Side-chain changes in a minibinder against a diguanylate cyclase

The binder covers a long helix near the target's N-terminus, the loop that follows it, and one face of a second helix. This surface mixes exposed aliphatic side chains with charged ones. The target is a diguanylate cyclase, or possibly one domain of it, from an unclassified member of Candidatus Omnitrophota.

Target sequence: MKKLIKSKNISLKTEDELKFLRKRVKELEIQVIADSLTGIYNNKHFKERLVQEIEKSKRYKKSLCLAMMDLDDFKKCNDSFGHLEGDCLIVEISRTLKKVSRCVDIVCRYAGDEFAVILPEITLEQAKTYAQKIRMEISSLQLKCSPSISIGIAQSNKTSDMKELIQNADKALYHAKNNGKNKISDSIDVF

Starting binder, 65 residues: MSPEQLKKTQEIFFLRLKIGYLEGDEAKMLVVARSYEFFAKENGLPTVPPEEMVRQAKAYFRRHQ

Backbone model:
Amino acid sequence: MKKLIKSKNISLKTEDELKFLRKRVKELEIQVIADSLTGIYNNKHFKERLVQEIEKSKRYKKSLCLAMMDLDDFKKCNDSFGHLEGDCLIVEISRTLKKVSRCVDIVCRYAGDEFAVILPEITLEQAKTYAQKIRMEISSLQLKCSPSISIGIAQSNKTSDMKELIQNADKALYHAKNNGKNKISDSIDVF
Amino acid sequence: MSPEQLKKTQEIFFLRLKIGYLEGDEAKMLVVARSYEFFAKENGLPTVPPEEMVRQAKAYFRRHQ
Repeated sequence: MKKLIKSKNISLKTEDELKFLRKRVKELEIQVIADSLTGIYNNKHFKERLVQEIEKSKRYKKSLCLAMMDLDDFKKCNDSFGHLEGDCLIVEISRTLKKVSRCVDIVCRYAGDEFAVILPEITLEQAKTYAQKIRMEISSLQLKCSPSISIGIAQSNKTSDMKELIQNADKALYHAKNNGKNKISDSIDVF
Repeated sequence: MSPEQLKKTQEIFFLRLKIGYLEGDEAKMLVVARSYEFFAKENGLPTVPPEEMVRQAKAYFRRHQ
């Protein structure tokens, strides 16, 4: 049985304060649109914006693409180097996404190691060029984990809703992950 | 981003710095500070380099222990 002894850095009173602070962070995160680790948009705000951008795309008859992205082997990074190194990787991916993206693009952390980018007024071919630039920039990052990213792209059509567009991008992403990772697939390729 | 959203997001970063401080984890504090610097620049907010931010935060938390 592991005996809990006051460690050199944490007391029982400090543990109670940490528990309170972590709870407070969680409460605030429900009220904000930004991801608390990265400062880019969170999943909830992504969904709200995607509905809006789909409606704009239909109203103004402009192309719209969605890129869904997964870090390859993120669990291995955490297992090998610890959660702090995993957090560093997530932060650096987020910075790279923002650096490459246009001001009008909506960059979001979708889940733990998953990202989404809404690309208004962009063709499927232009979205693939964007995705390739992202993939190359991430592969060149000098981190303890040697990161790579798989990307699935879907283009909105006149009848697309949010659920369908996400599903199509997710299917493309799944295809990229199952065909070697570190690559881009689009919804046309995986039909 | 609204002023209210900015204030709440800033509070989250502050609390995460404090959590790292109480955990005795300066590397974690630096990750938070780098993320805040990026967030601040994207939103036109004043900021300092991440290492200076960690130094200032540690001094503040020690005084208010």

The binder's first helix runs along the target from L18 to V32 and reaches the loop at I33 and S36. Its second helix meets target L37, L84, R95 and K98. All structures are models, and every call on whether binding strengthens, weakens or holds comes from computation, not measurement. Each candidate is made from and compared with the working design, the best one so far.

The first candidate carries A27F, in the binder's second helix, where alanine only grazes target L84. Predicted affinity is about the same, and the change is not kept. The ring lies against target L84, E85 and C88, and binder R34 gains a salt bridge to target E92, but binder V31 loses L84. These differences may offset one another.

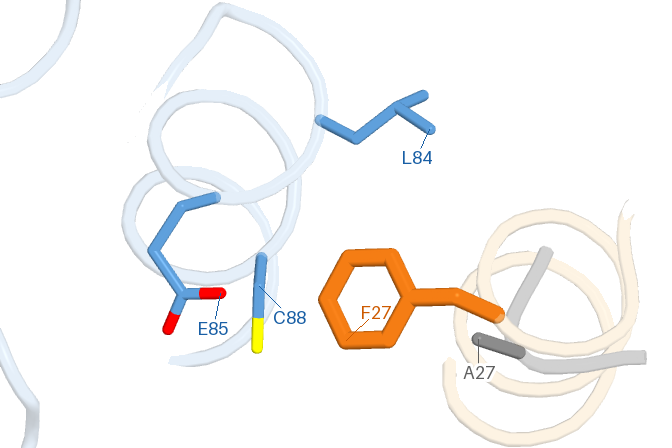
A27F beside target L84, E85 and C88, with the old side chain gray, the new one orange and target residues blue. Here and below, any dashes link polar atoms that lie close in one sampled model; the discussion ignores those that don't recur across predictions.

M1V alters the binder's N-terminal residue, which rests on target I33. The predicted effect is neutral, so methionine stays. Valine reaches I33 too, suggesting that a compact hydrophobic side chain suffices.

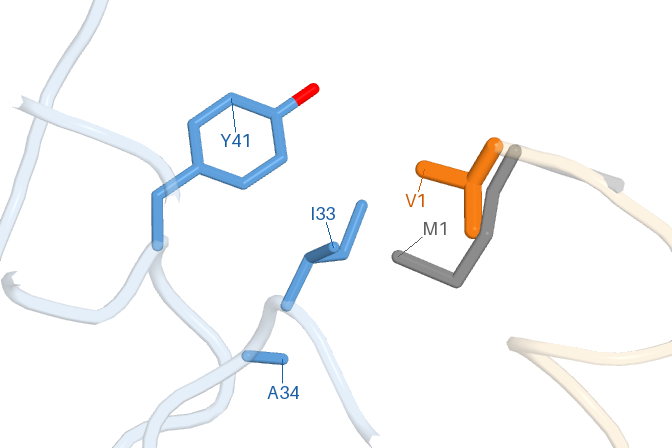
M1V with target I33, A34 and Y41.

V31E places an acid in the second helix, where valine contacts target L84. Predicted affinity holds roughly steady, and the working design stands. Glutamate still meets L84 but lies near the like charge of target D87, while binder R16 loses target S36 and binder F38 loses target K98. The contacts do not explain why this is tolerated.

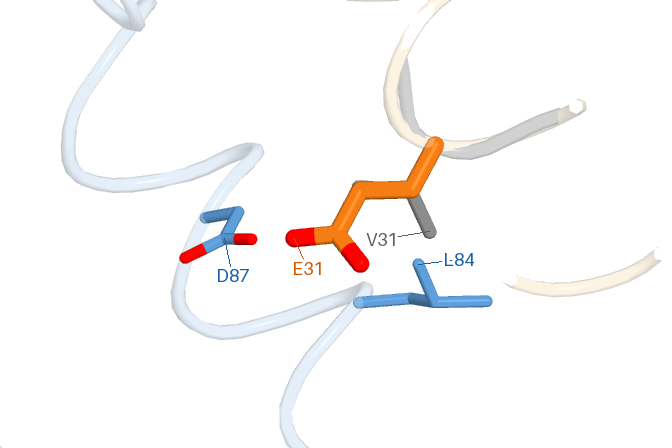
V31E near target L84 and D87, with the old binder laid onto the new pose.

V31P replaces the same valine, beside target L84, with proline. There is no clear predicted gain or loss, and valine is retained. Proline makes no lasting contact, and binder Q5, S35 and F38 each lose an interaction. Since both an acid and a residue that usually disturbs helices are accepted, position 31 probably contributes little.

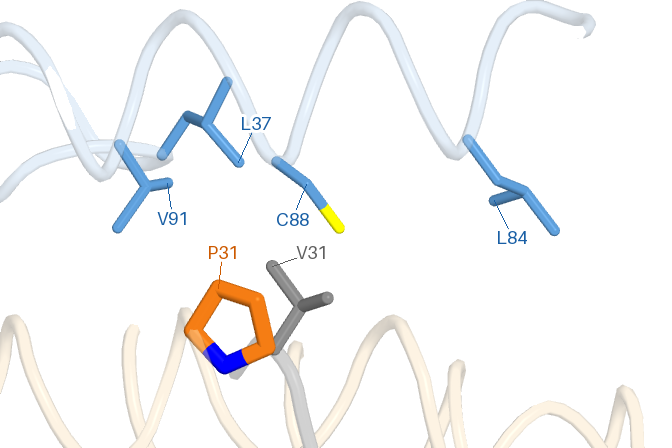
V31P with target L37, L84, C88 and V91.

S35G removes a second-helix side chain that hydrogen-bonds to the backbone of target L37. Predicted affinity increases, and this becomes the working design. Glycine only brushes target L37, T38 and V91, but binder F13 now reaches target L37 and binder V31 reaches target D87, while binder R16 has less contact with target S36. Removing the side chain may let the binder settle against the loop in a way that outweighs the hydrogen bond.

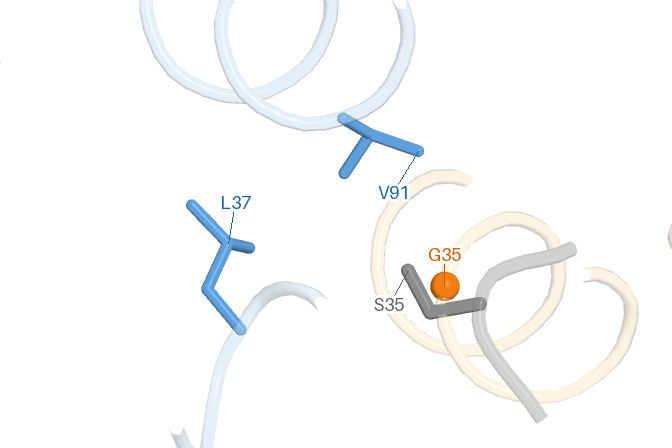
S35G with target L37 and V91.

The next candidate combines E11P and R16E in the first helix. Binder E11 forms a salt bridge with target R24 and touches L28; binder R16 contacts target V25 and L37 and hydrogen-bonds to the S36 backbone. The result is a large predicted loss, and both changes are discarded. The model finds no reliable placement for the binder. Proline could distort the helix, and the charge reversal could disrupt the loop contact, but their effects cannot be separated.

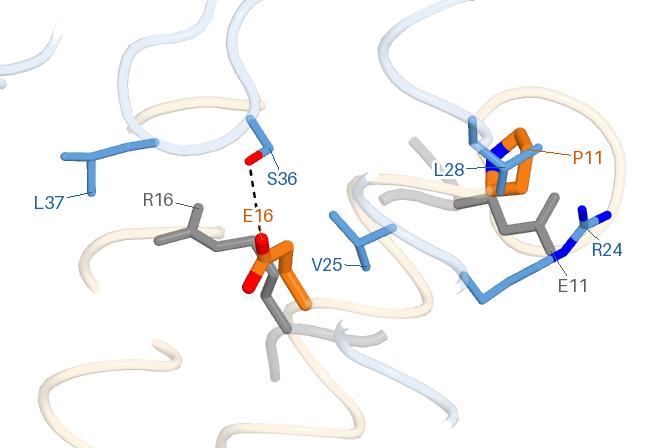
E11P and R16E with target R24, V25, L28, S36 and L37.

I12K changes a first-helix residue nestled among target L28, E29, V32 and S36. Predicted affinity decreases sharply, and isoleucine stays. Lysine keeps those neighbors and adds a hydrogen bond to the backbone of target A34. Binder K8 gains target L28, while binder F13 loses target L37. The likely cost is partial burial of a charge beside leucine and valine, which the new bond would not repay.

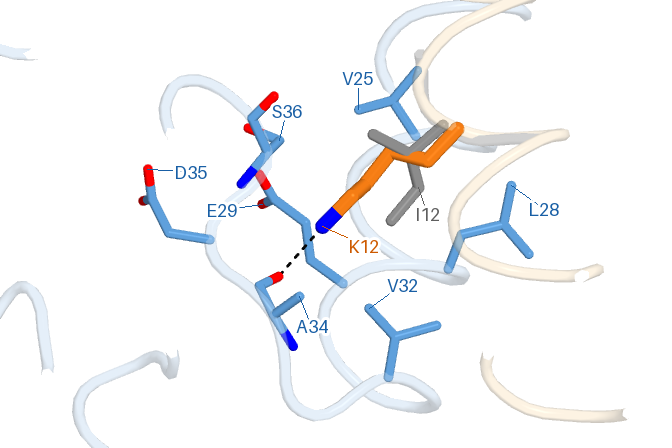
I12K among target V25, L28, E29, V32, A34, D35 and S36.

F38M replaces a second-helix ring that lies against target I40, S94, R95 and K98. It gives a predicted gain and is carried forward. Methionine keeps S94 and R95, gives up I40 and K98, and picks up target T38; binder F13 also gains target S36. A slender, flexible side chain may fit between the target's loop and helix better than a rigid ring.

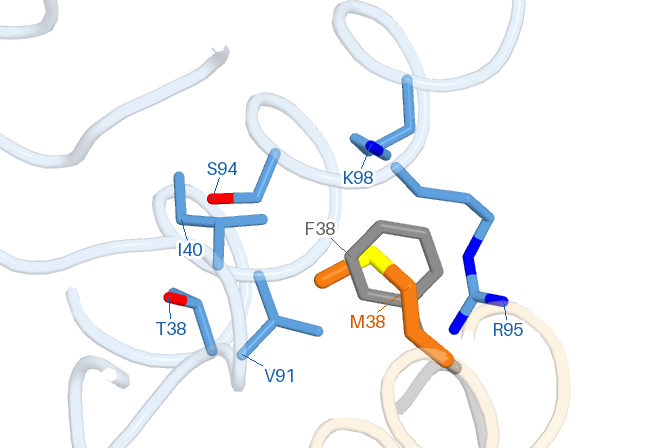
F38M with target T38, I40, V91, S94, R95 and K98.

E37Q neutralizes a second-helix glutamate that forms a salt bridge with target R95. Predicted affinity is essentially unchanged, and the change is set aside. Glutamine makes only glancing contact with R95. The bridge appears dispensable, perhaps because water competes well for both charges.

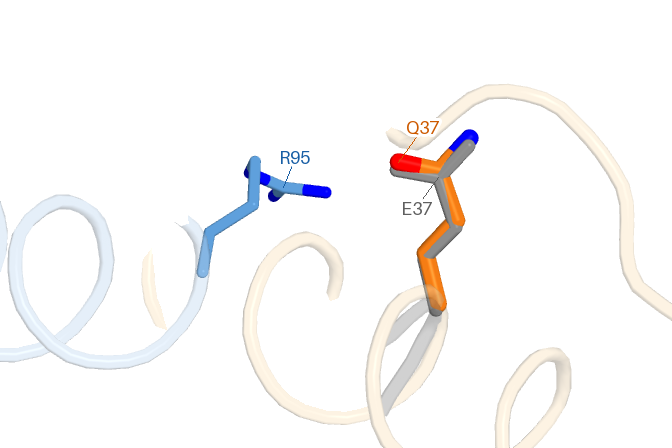
E37Q beside target R95.

M1W returns to the N-terminal methionine on target I33. A large predicted loss follows, so the working design is unaltered. Tryptophan contacts target I33, A34 and Y41 and hydrogen-bonds to Y41, while binder F13 loses target S36. The added contacts do not account for the loss. Given that valine is tolerated, the bulky ring may shift the binder against the loop.

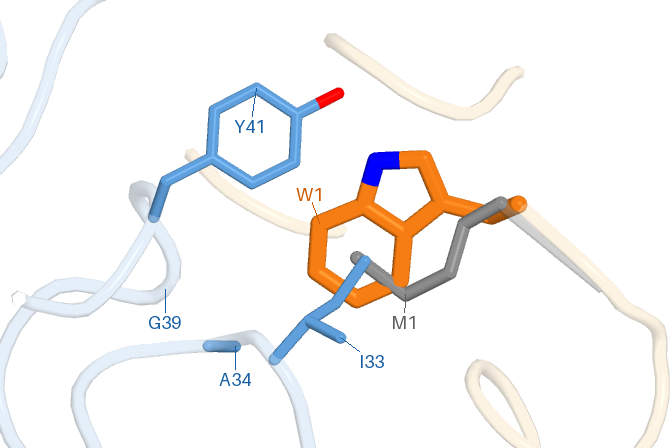
M1W with target I33, A34, G39 and Y41.

T9F enlarges a first-helix residue that lightly touches target V32 and A34. Predicted affinity falls steeply, and the candidate is dropped. Phenylalanine presses against both residues, and binder F13 again loses target S36. The space beside the loop may be too tight for an aromatic ring.

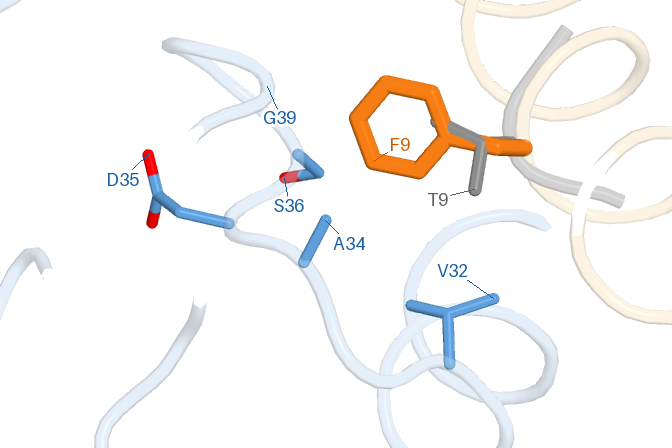
T9F with target V32, A34, D35, S36 and G39.

F13L changes the first-helix ring that now rests on target S36 and G39. The predicted loss is large, and phenylalanine is kept. Leucine scarcely reaches S36 and no longer meets G39. Binder R16 gains a salt bridge to target E29 and shifts its hydrogen bond off the S36 backbone to the side chain, and binder V31 loses target L84. A broad, flat ring probably covers these small loop residues in a way that leucine cannot.

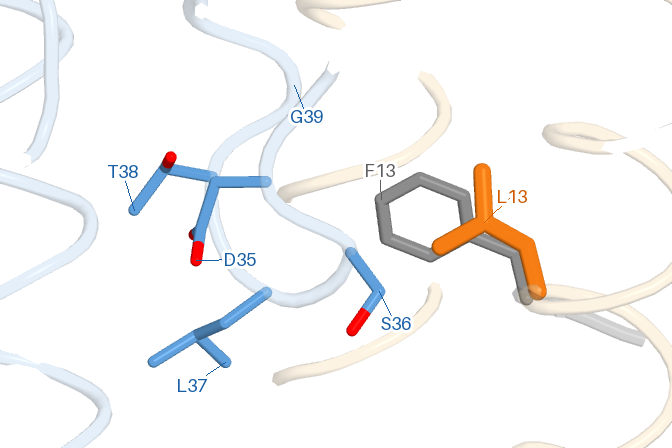
F13L with target D35, S36, L37, T38 and G39.

K8D reverses the charge of a first-helix lysine that hydrogen-bonds to target Q31 and touches V32. Predicted affinity decreases, so lysine remains. Aspartate contacts target L28 instead, and binder E11 loses its salt bridge to target R24. The shorter side chain probably cannot reach Q31, and its charge may disturb nearby E11.

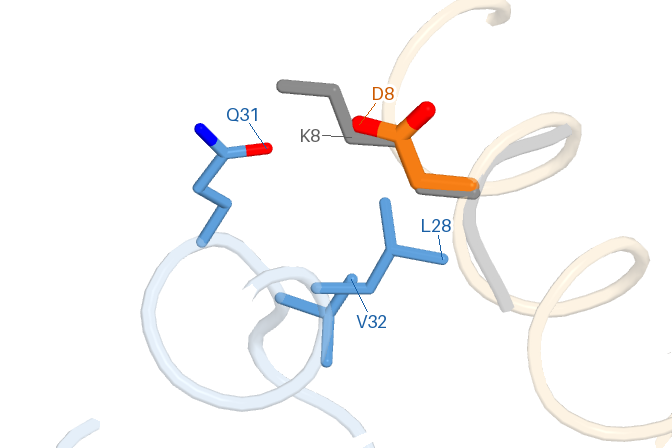
K8D with target L28, Q31 and V32.

I19V is paired with G35S. In the first helix, I19 contacts target L18, L21 and R22; in the second, G35 skims target L37, T38 and V91. The pair brings a predicted loss and is not adopted. Valine no longer reaches R22. Serine regains its hydrogen bond to the L37 backbone and touches T38, while binder F13 loses target S36 and binder V31 loses target D87. The result agrees with the earlier preference for glycine, leaving the effect of I19V alone unknown.

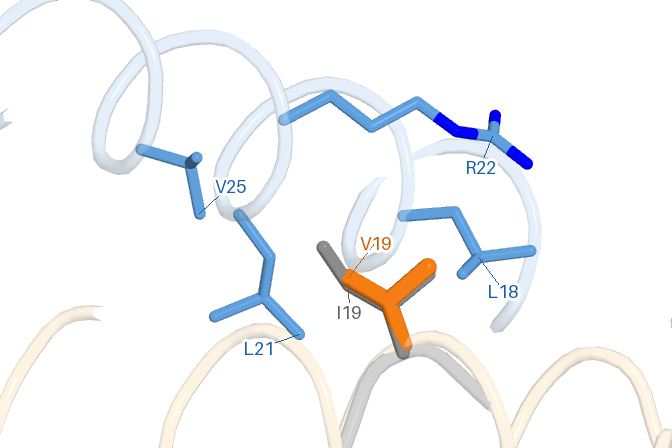
I19V with target L18, L21, R22 and V25.

Another candidate joins K18E with D25N. Binder K18, in the first helix, forms a salt bridge with target E17 and touches L21; binder D25, in the loop between the helices, makes slight contact with target L84. Predicted affinity increases, and both changes enter the working design. Glutamate keeps L21 but sits near the like charge of E17, asparagine still only grazes L84, and binder L22 loses target T14. These contacts do not explain the gain, and neither change can be credited individually.

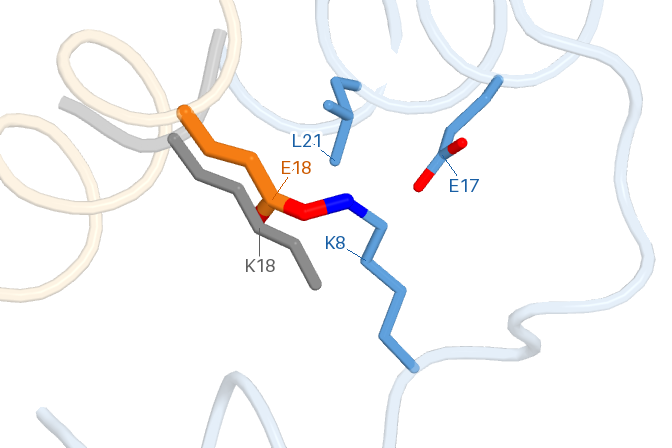
K18E with target K8, E17 and L21.

T9V revisits the threonine that lightly touches target V32 and A34. Predicted affinity stays about level, and threonine is retained. Valine, which is similar in size, makes fuller contact with both residues. Binder F13 loses target S36 here too, so that loss alone is unlikely to explain the results with T9F or M1W. Size seems to matter more than polarity at position 9.

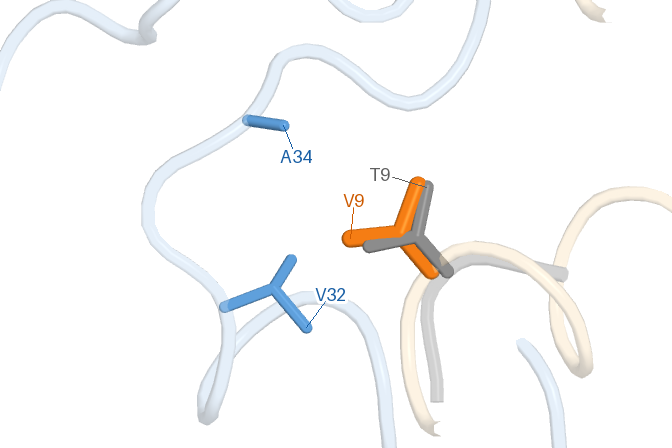
T9V with target V32 and A34.

The best design overall carries K18E, D25N, S35G and F38M. Its predicted affinity is far higher than that of the starting binder, and its interface is modelled with confidence.

Final binder: MSPEQLKKTQEIFFLRLEIGYLEGNEAKMLVVARGYEMFAKENGLPTVPPEEMVRQAKAYFRRHQ

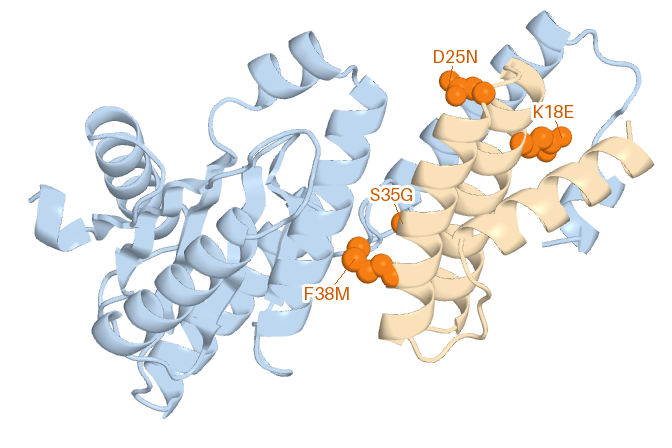
The final complex, with the target pale blue, the binder pale orange and side chains that differ from the start as orange spheres.

For this target, the predictions favor a first helix that lays hydrophobic side chains along target L18, L21, V25, L28 and V32, using binder I12, L15, I19 and L22, of which only I12 is changed in isolation. They also favor phenylalanine at binder position 13 over target S36, L37 and G39, and lysine at position 8 to reach target Q31. Binder Q5, E11, R16, E23 and E42 supply further polar contacts whose individual value is untested. In the second helix, glycine is preferred at position 35, beside the target loop, and methionine at position 38, against target T38, S94 and R95. E18 and N25 are supported only as a pair, while positions 27, 31 and 37 accept the changes tried.

The predictions disfavor bulky aromatics at binder positions 1 and 9, lysine at 12, leucine at 13, aspartate at 8, and proline at 11 combined with glutamate at 16. Overall, they favor a close fit to the target's loop above the simple addition of hydrogen bonds or salt bridges.